# Binding the strands and loops of phage lambda protein D

The site on bacteriophage lambda head decoration protein D posed a problem of mixed chemistry. The target's strands set hydrophobic I78 and V82 among polar Q80, acidic E96 and basic R133, while nearby loops exposed backbone at G58 and G100. A binder had to cover the nonpolar patches while satisfying the polar groups around them.

Target sequence: MGTVFYEGTHRGEFIEAELPDNLSRDSVLILSGQSLKAGHVLGKILVGATAVAVAAAGNTGNGVMGAITVGAAAANGIYQLVIVGAAANAGVFEVEGPDGKIIGTGNVAAAFNASGLQFTLADGATDFKEGDRFTITVSAGTAKYKEWNPASTDGSQNACAISYDAVDATGGDTPGVIVDHECRALTGSLVWFSGATTNQIAMGLSQLATHRIKGV

Starting binder, a 92-residue minibinder: MKYSEEEIEAALKNLSGNNSEVFLKEALGFSDERVEKLYKSSKDVIELLRKYRERLREIRDKFLKDDIDLETLYKEYEDTKKDIKDFLKKFE

Modelled complex:
């Protein structure tokens, strides 16, 4: 007659230490289609984020801003694109974020991709001149959480939280509780994307550490 | 020198995040027309605005590290605003 053992990961079993009074925890939306276990490593996506670009009235160049794709790394607010180097059928621009930092440099007619903002500023019949500007207003969408996947490009490739409970979101967007800061987590109790390599998991742990979620 | 809570809050707001054009309009009170003229006048304006914005971010960062107090933050912020205004008078 053998001994019956009960084994399983329960809510919060991965937590060695966290801030008192559940201060490390937040209520969030888990993306439709997800089926999460307690301890699942998560990434964040922004659903429904939009961006609108407006050329300054005094621009010399008449090139048009192409479609703008907004990713999870983008900030809500007003960006400024300024032409800083003029050239025939070309141009160098800088993009200043809503916090005043330069998020990247780009070239007219070439893809720009930095800090979650992707677009191509087309050249026009009239070339851009230094000081020509565009204002890009980003309205960040709704943050939703899904399984971390290092191969993703939607923002969920960046580990940022751990599911406190199991969550069945297969029927639609579902409220869930996450741990998203100031936690020591038992790495043996975490649930990772099944396709992740050992090195990708190490990267995921490093990503969690930037949120002060430390694997032990 | 003692500063009002309102002055400090305004300084912190303007140090925390606006792109350069918004800063010119909201912190310095420039009109849309003046901002346009400034950006069109010289790339020296763009480069100087970048340098002063970096200086403003450095003031904010020192404060957040507890390296300076609120009184010093406000003084350095106001000094920087004055320097920006004085420089930009050349392009009126």
């Amino acid at each position: 007659m053998g001994t019956v053992f009960y084994e399983g990961t329960h809510r919060g079993e991965f937590i060695e230490a966290e801030l008192p009074d559940n201060l490390s925890r937040d209520s969030v939306l888990i993306l439709s289609g997800q089926s999460l276990k307690a301890g699942h490593v998560l990434g964040k996506i922004l659903v429904g984020a939009t961006a609108v670009a407006v050329a300054a009235a005094g621009n010399t160049g008449n090139g048009v801003m192409g479609a703008i794709t907004v990713g999870a790394a983008a900030a809500n607010g007003i960006y400024q694109l300024v032409i800083v180097g003029a050239a025939a059928n070309a141009g160098v621009f800088e993009v200043e974020g809503p916090d005043g930092k330069i998020i990247g440099t780009g070239n007219v007619a070439a893809a720009f991709n930095a800090s979650g903002l992707q677009f191509t500023l087309a050249d026009g019949a009239t070339d851009f001149k230094e000081g020509d500007r565009f204002t890009i207003t980003v309205s960040a969408g709704t943050a939703k959480y899904k399984e971390w996947n290092p191969a993703s490009t939607d923002g969920s490739q960046n580990a940022c939280a751990i599911s406190y409970d199991a969550v069945d979101a297969t029927g639609g967007d579902t409220p869930g509780v996450i741990v998203d800061h100031e936690c020591r987590a038992l790495t043996g109790s975490l649930v990772w994307f099944s396709g992740a390599t050992t090195n990708q998991i190490a990267m995921g742990l490093s990503q969690l550490a930037t949120h002060r979620i430390k694997g032990v | 020198m003692k500063y009002s809570e309102e002055e400090i809050e305004a300084a912190l707001k303007n140090l925390s995040g606006n792109n350069s054009e918004v800063f010119l309009k909201e912190a310095l009170g420039f009109s849309d027309e003046r901002v346009e003229k400034l950006y069109k006048s010289s790339k020296d304006v763009i480069e100087l605005l970048r340098k002063y914005r970096e200086r403003l971010r450095e003031i904010r960062d020192k404060f957040l590290k507890d390296d300076i107090d609120l009184e010093t933050l406000y003084k350095e912020y106001e000094d920087t605003k004055k320097d920006i205004k004085d420089f930009l008078k050349k392009f009126e």

All structures and binding outcomes here were computed, not measured. Mutations were always in the binder, and each design was compared with the baseline, the best design up to that point.

## Helices 2 and 3 and the target's R133

The first design carried E36D in helix 3. Predicted verdict: a gain. Glutamate had packed against target G58 and formed a salt bridge with target R133. Aspartate kept only the bridge, while binder R50 gained one with target E96 and binder I46 left target V82. The shorter acid may have fitted this space better, and E36D entered the baseline.

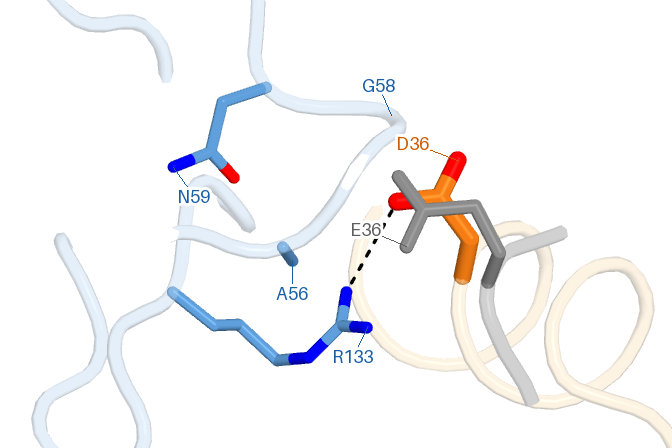
E36D near target G58 and R133, with the old side chain gray, the new one orange and target residues blue. In every panel, a dashed line is a polar contact in that particular model; some don't hold up in repeat predictions, and the text doesn't count them.

Combining E21N in helix 2 with R50V in helix 4 weakened predicted binding. Binder E21 had bonded to target Q80 and R133, and binder R50 had paired with target E94 and E96. The variant had no reliable pose, so neither mutation could be singled out, and both were dropped.

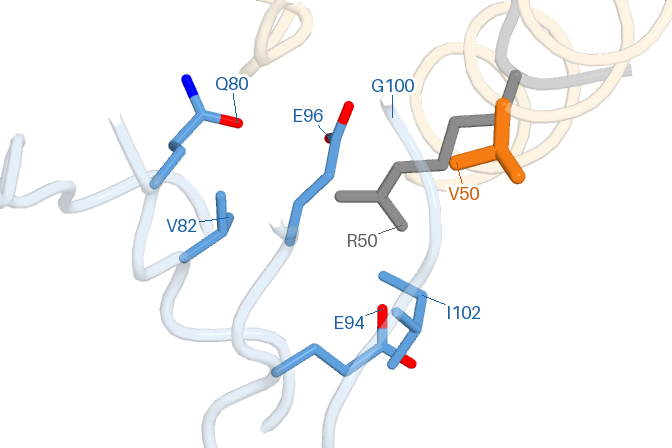
R50V laid onto the earlier pose, near target E94, E96 and I102.

For E21D, the computed verdict was neutral. Aspartate kept the salt bridge to target R133 but gave up the hydrogen bond to target Q80. Binder K40 gained bonds to target T60 and D132, while binder R50 lost its bridge to target E96. These exchanges may have cancelled out, and the baseline stood.

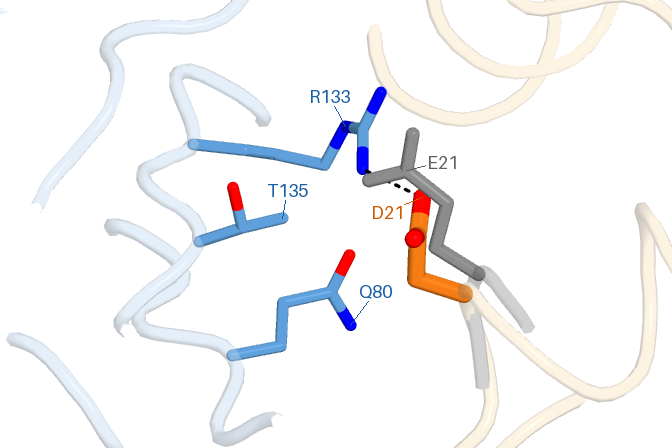
E21D near target Q80 and R133.

When E21G was modelled, it came out ahead of the baseline. Glycine surrendered both of glutamate's side-chain bonds and only grazed target Q80. However, binder D36 now packed against target G58 and hydrogen-bonded to its backbone, and binder Y39 reached target G131. Removing the side chain perhaps let helix 3 settle against these loops. E21G was kept.

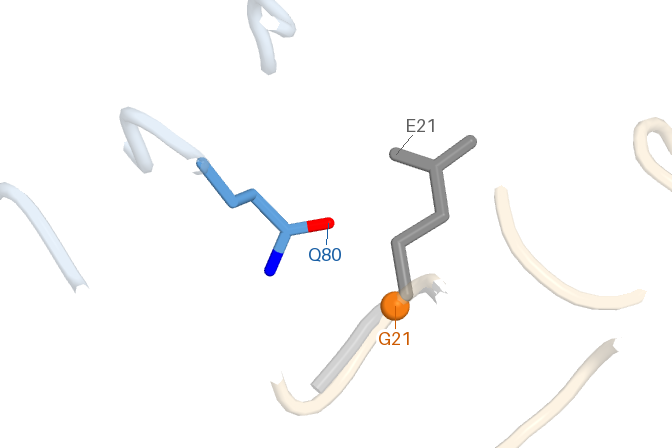
E21G beside target Q80.

Given D36V, the design was expected to fall far short of the baseline. Aspartate had engaged both the target's G58 backbone and R133, whereas valine's side chain could offer neither a hydrogen bond nor a charge. No dependable pose emerged, and the mutation was discarded.

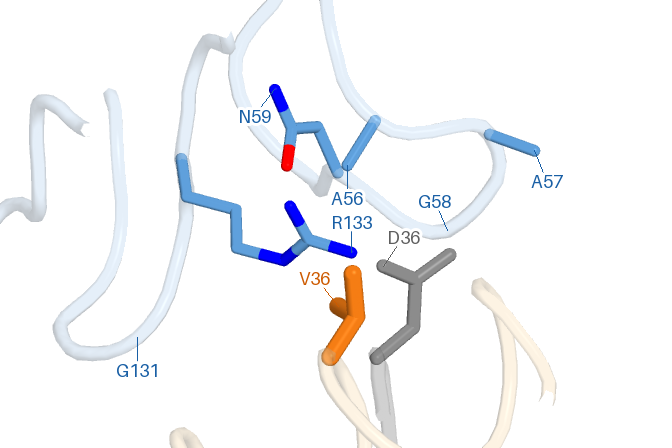
D36V near target A57, G58 and R133.

## The target's G100 loop and the binder's later helices

With N18F in a binder loop and R57L in helix 4, the predicted grip on the target tightened. Phenylalanine kept the backbone hydrogen bond to target P98, added one to target G100 and packed there. Leucine traded arginine's bond to the G100 backbone for packing on target G100 and K101, plausibly helped by removing a positive charge near that lysine. Binder R53 also gained contacts along this loop. Both mutations were carried forward, their separate shares unknown.

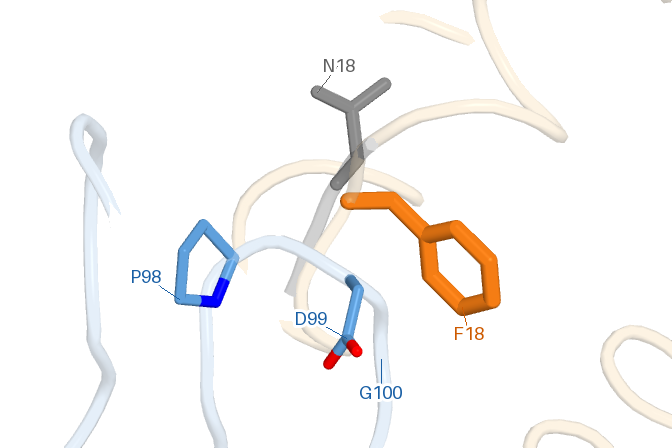
N18F beside target P98, D99 and G100.

The next design paired L48N and R53I, both in helix 4. Predicted verdict: a gain. Binder position 48 had no steady target contact before or after. Isoleucine only brushed target E96 and G100, where arginine had made a salt bridge and a hydrogen bond, but binder R50 took up both interactions. Binder I46 also returned to target V82, and binder R60 no longer sat close to the like charge of target K101. The cluster of arginines may have been redundant. Both mutations joined the baseline.

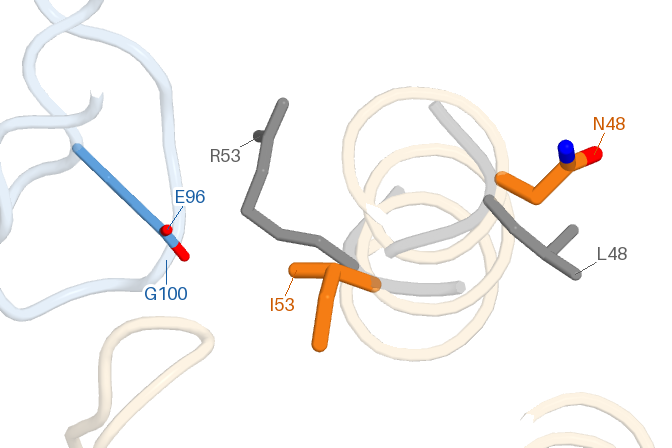
R53I and L48N, with target E96 and G100.

T80V, in helix 5, left predicted binding about the same. Neither threonine nor valine held a steady contact with the target, consistent with a position outside the interface. It was not retained.

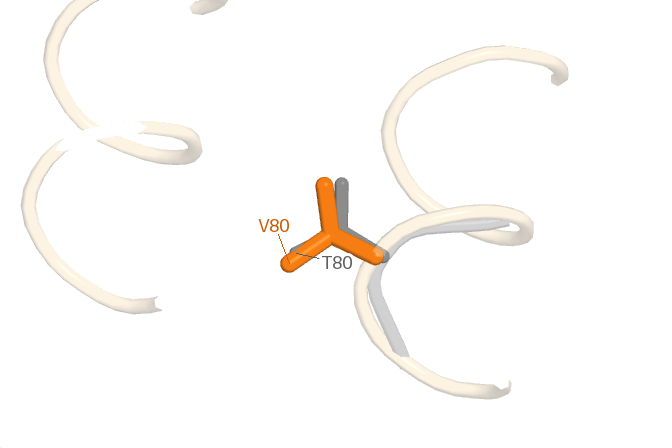
T80V, with no target residue close enough to draw.

## Helix 3 across the target's strands

For V35Y, the computed verdict was strongly unfavorable. Valine had scarcely met target R133; tyrosine packed on it and hydrogen-bonded to target Q80. Elsewhere, binder N19 and G21 lost contacts with that glutamine and binder L12 left target S206, although binder S20 and I46 gained contacts. The ring may have made its bonds by displacing the binder, and it was set aside.

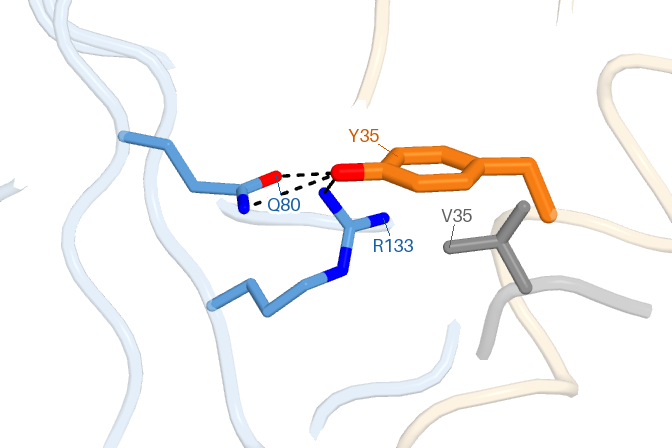
V35Y near target Q80 and R133.

When Y39E in helix 3 and L64E in helix 4 were modelled together, the design came out far behind the baseline. Binder Y39 had hydrogen-bonded to target Q80 and covered V82, G131 and R133; binder L64 had packed on target Q200 and M203. Putting charges into two packing positions was a plausible cause, but without a credible pose their effects remained unresolved. Neither was kept.

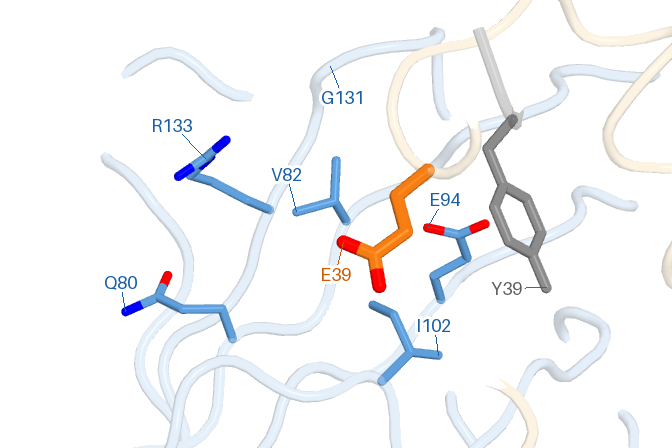
Y39E near target Q80, V82 and R133.

Given F18I and D36Q, the variant was expected to bind far less well than the baseline. Binder F18 had made backbone bonds to target P98 and G100, and binder D36 had linked target G58 and R133. Isoleucine introduced branching next to the backbone, while glutamine added length and removed charge. The pose was too uncertain to show which mattered, and both were dropped.

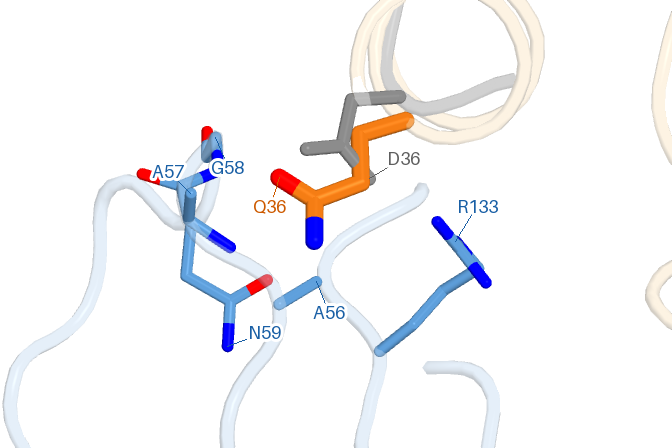
D36Q laid onto the earlier pose, near target G58 and R133.

With D36L, the predicted grip loosened sharply. As with valine, no trustworthy pose was found, and a hydrocarbon side chain could not replace aspartate's bonds to target G58 and R133. The two results suggested that this spot needed polarity. Aspartate stayed.

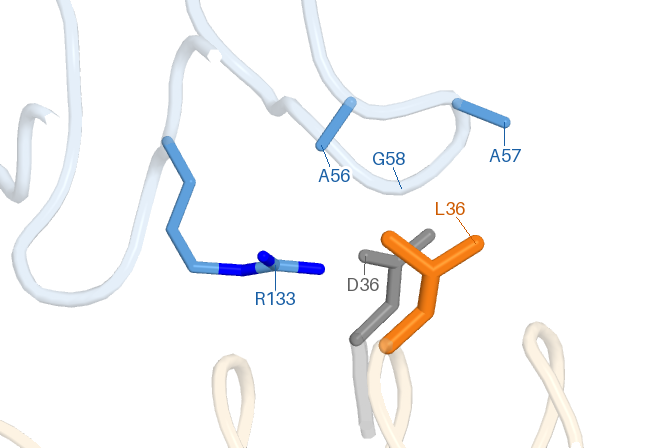
D36L laid onto the earlier pose, near target A57, G58 and R133.

## Helix 4 and its neighbors along the interface

Another design combined V35Y with F63R in helix 4. Predicted verdict: a large loss. Binder V35 had lain at the edge of target R133, while binder F63 had packed on target N199 and M203. The variant could not be placed with confidence. Since V35Y alone had already fared badly, this said little about F63R, and neither was adopted.

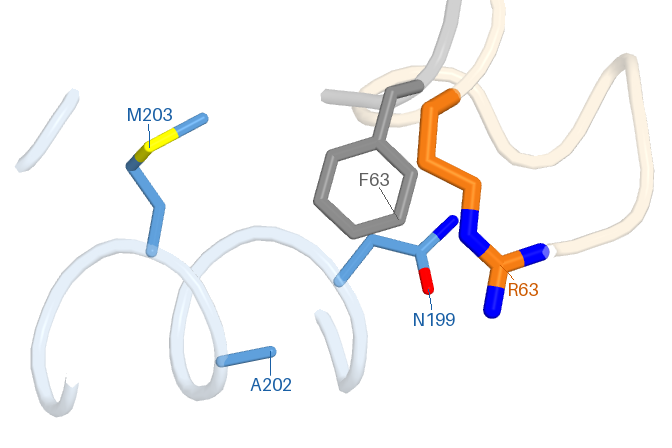
F63R laid onto the earlier pose, near target N199, A202 and M203.

D36E together with R60L in helix 4 greatly weakened predicted binding. Glutamate bonded to the backbone of target A57 and G58 but lost aspartate's bridge to R133. Leucine lost arginine's hydrogen bond to the target D99 backbone, and binder K13 left target S206 and T210. The result agreed with the earlier preference for the shorter acid, though R60L may have contributed. The baseline was unchanged.

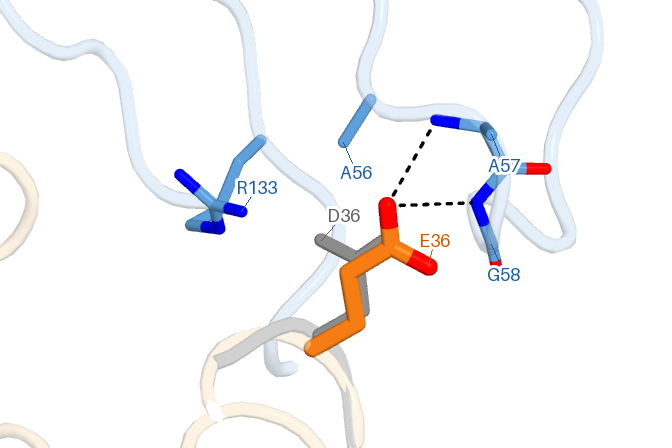
D36E near target A56, A57, G58 and R133.

For V22T in helix 2 with D36N, the computed verdict was neutral. Threonine packed on target I78 as valine had. Asparagine exchanged aspartate's contacts with target G58 and R133 for hydrogen bonds to the A57 backbone and R133. This suggested that a short polar side chain could serve without a charge, at least in this pairing. The pair was not carried forward.

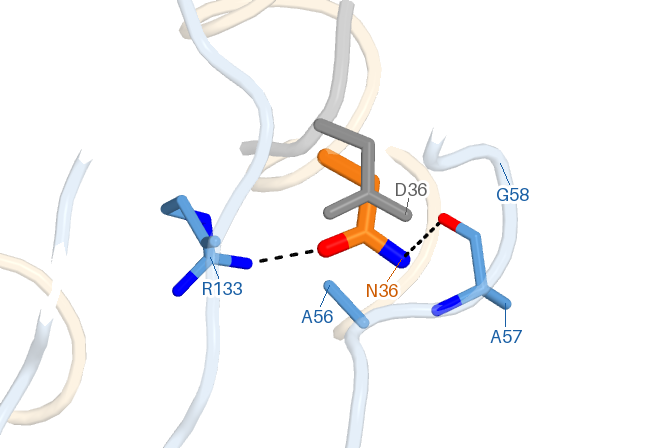
D36N near target A57, G58 and R133.

When L57D was modelled, it came out far behind the baseline. Aspartate formed a salt bridge with target K101 but lost leucine's packing on G100 and K101. Binder L12, G21 and R50 also lost contacts with target S206, Q80 and G100, respectively. An exposed ion pair apparently could not repay those losses, so leucine remained.

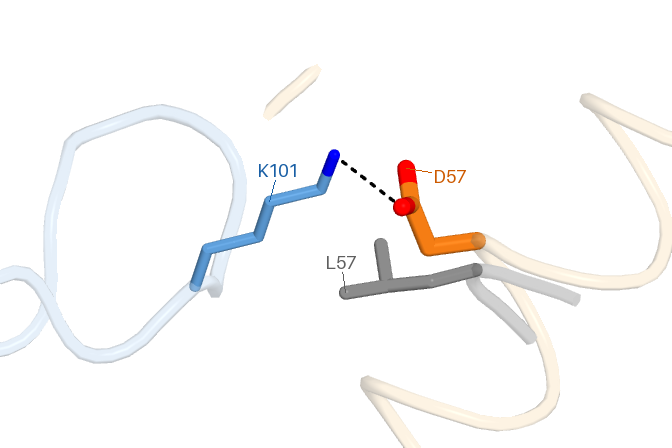
L57D beside target K101.

## What the target asks of a binder

The best design carried N18F, E21G, E36D, L48N, R53I and R57L. It had a confidently modelled interface and was predicted to bind far better than the starting binder.

Final sequence: MKYSEEEIEAALKNLSGFNSGVFLKEALGFSDERVDKLYKSSKDVIENLRKYIERLLEIRDKFLKDDIDLETLYKEYEDTKKDIKDFLKKFE

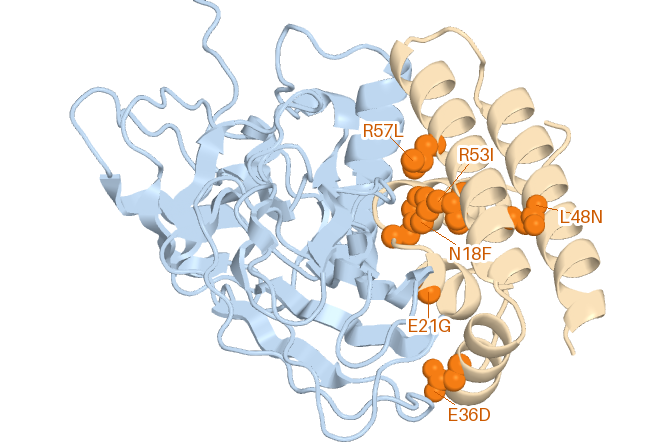
The final complex, with the target pale blue, the binder pale orange and side chains changed from the start shown as orange spheres.

The predictions favor a short polar side chain, aspartate or possibly asparagine, at binder position 36 between target G58 and R133. They also favor glycine at binder 21 beside target Q80, and nonpolar packing from binder 57 on target G100 and K101.

The modelled interface further rested on the backbone of binder residues 18–21, on binder Y39 and I46 over target V82, and on binder K40 and R50 pairing with target D132 and E96. Binder L12, F63 and L64 covered target M203. These contacts look worth preserving, although none of those side chains was changed on its own.

The predictions argue against hydrophobic or longer side chains at binder 36, a bulky ring at 35 and an acid at 57. A new hydrogen bond or salt bridge is best avoided when it costs contacts across the rest of the interface.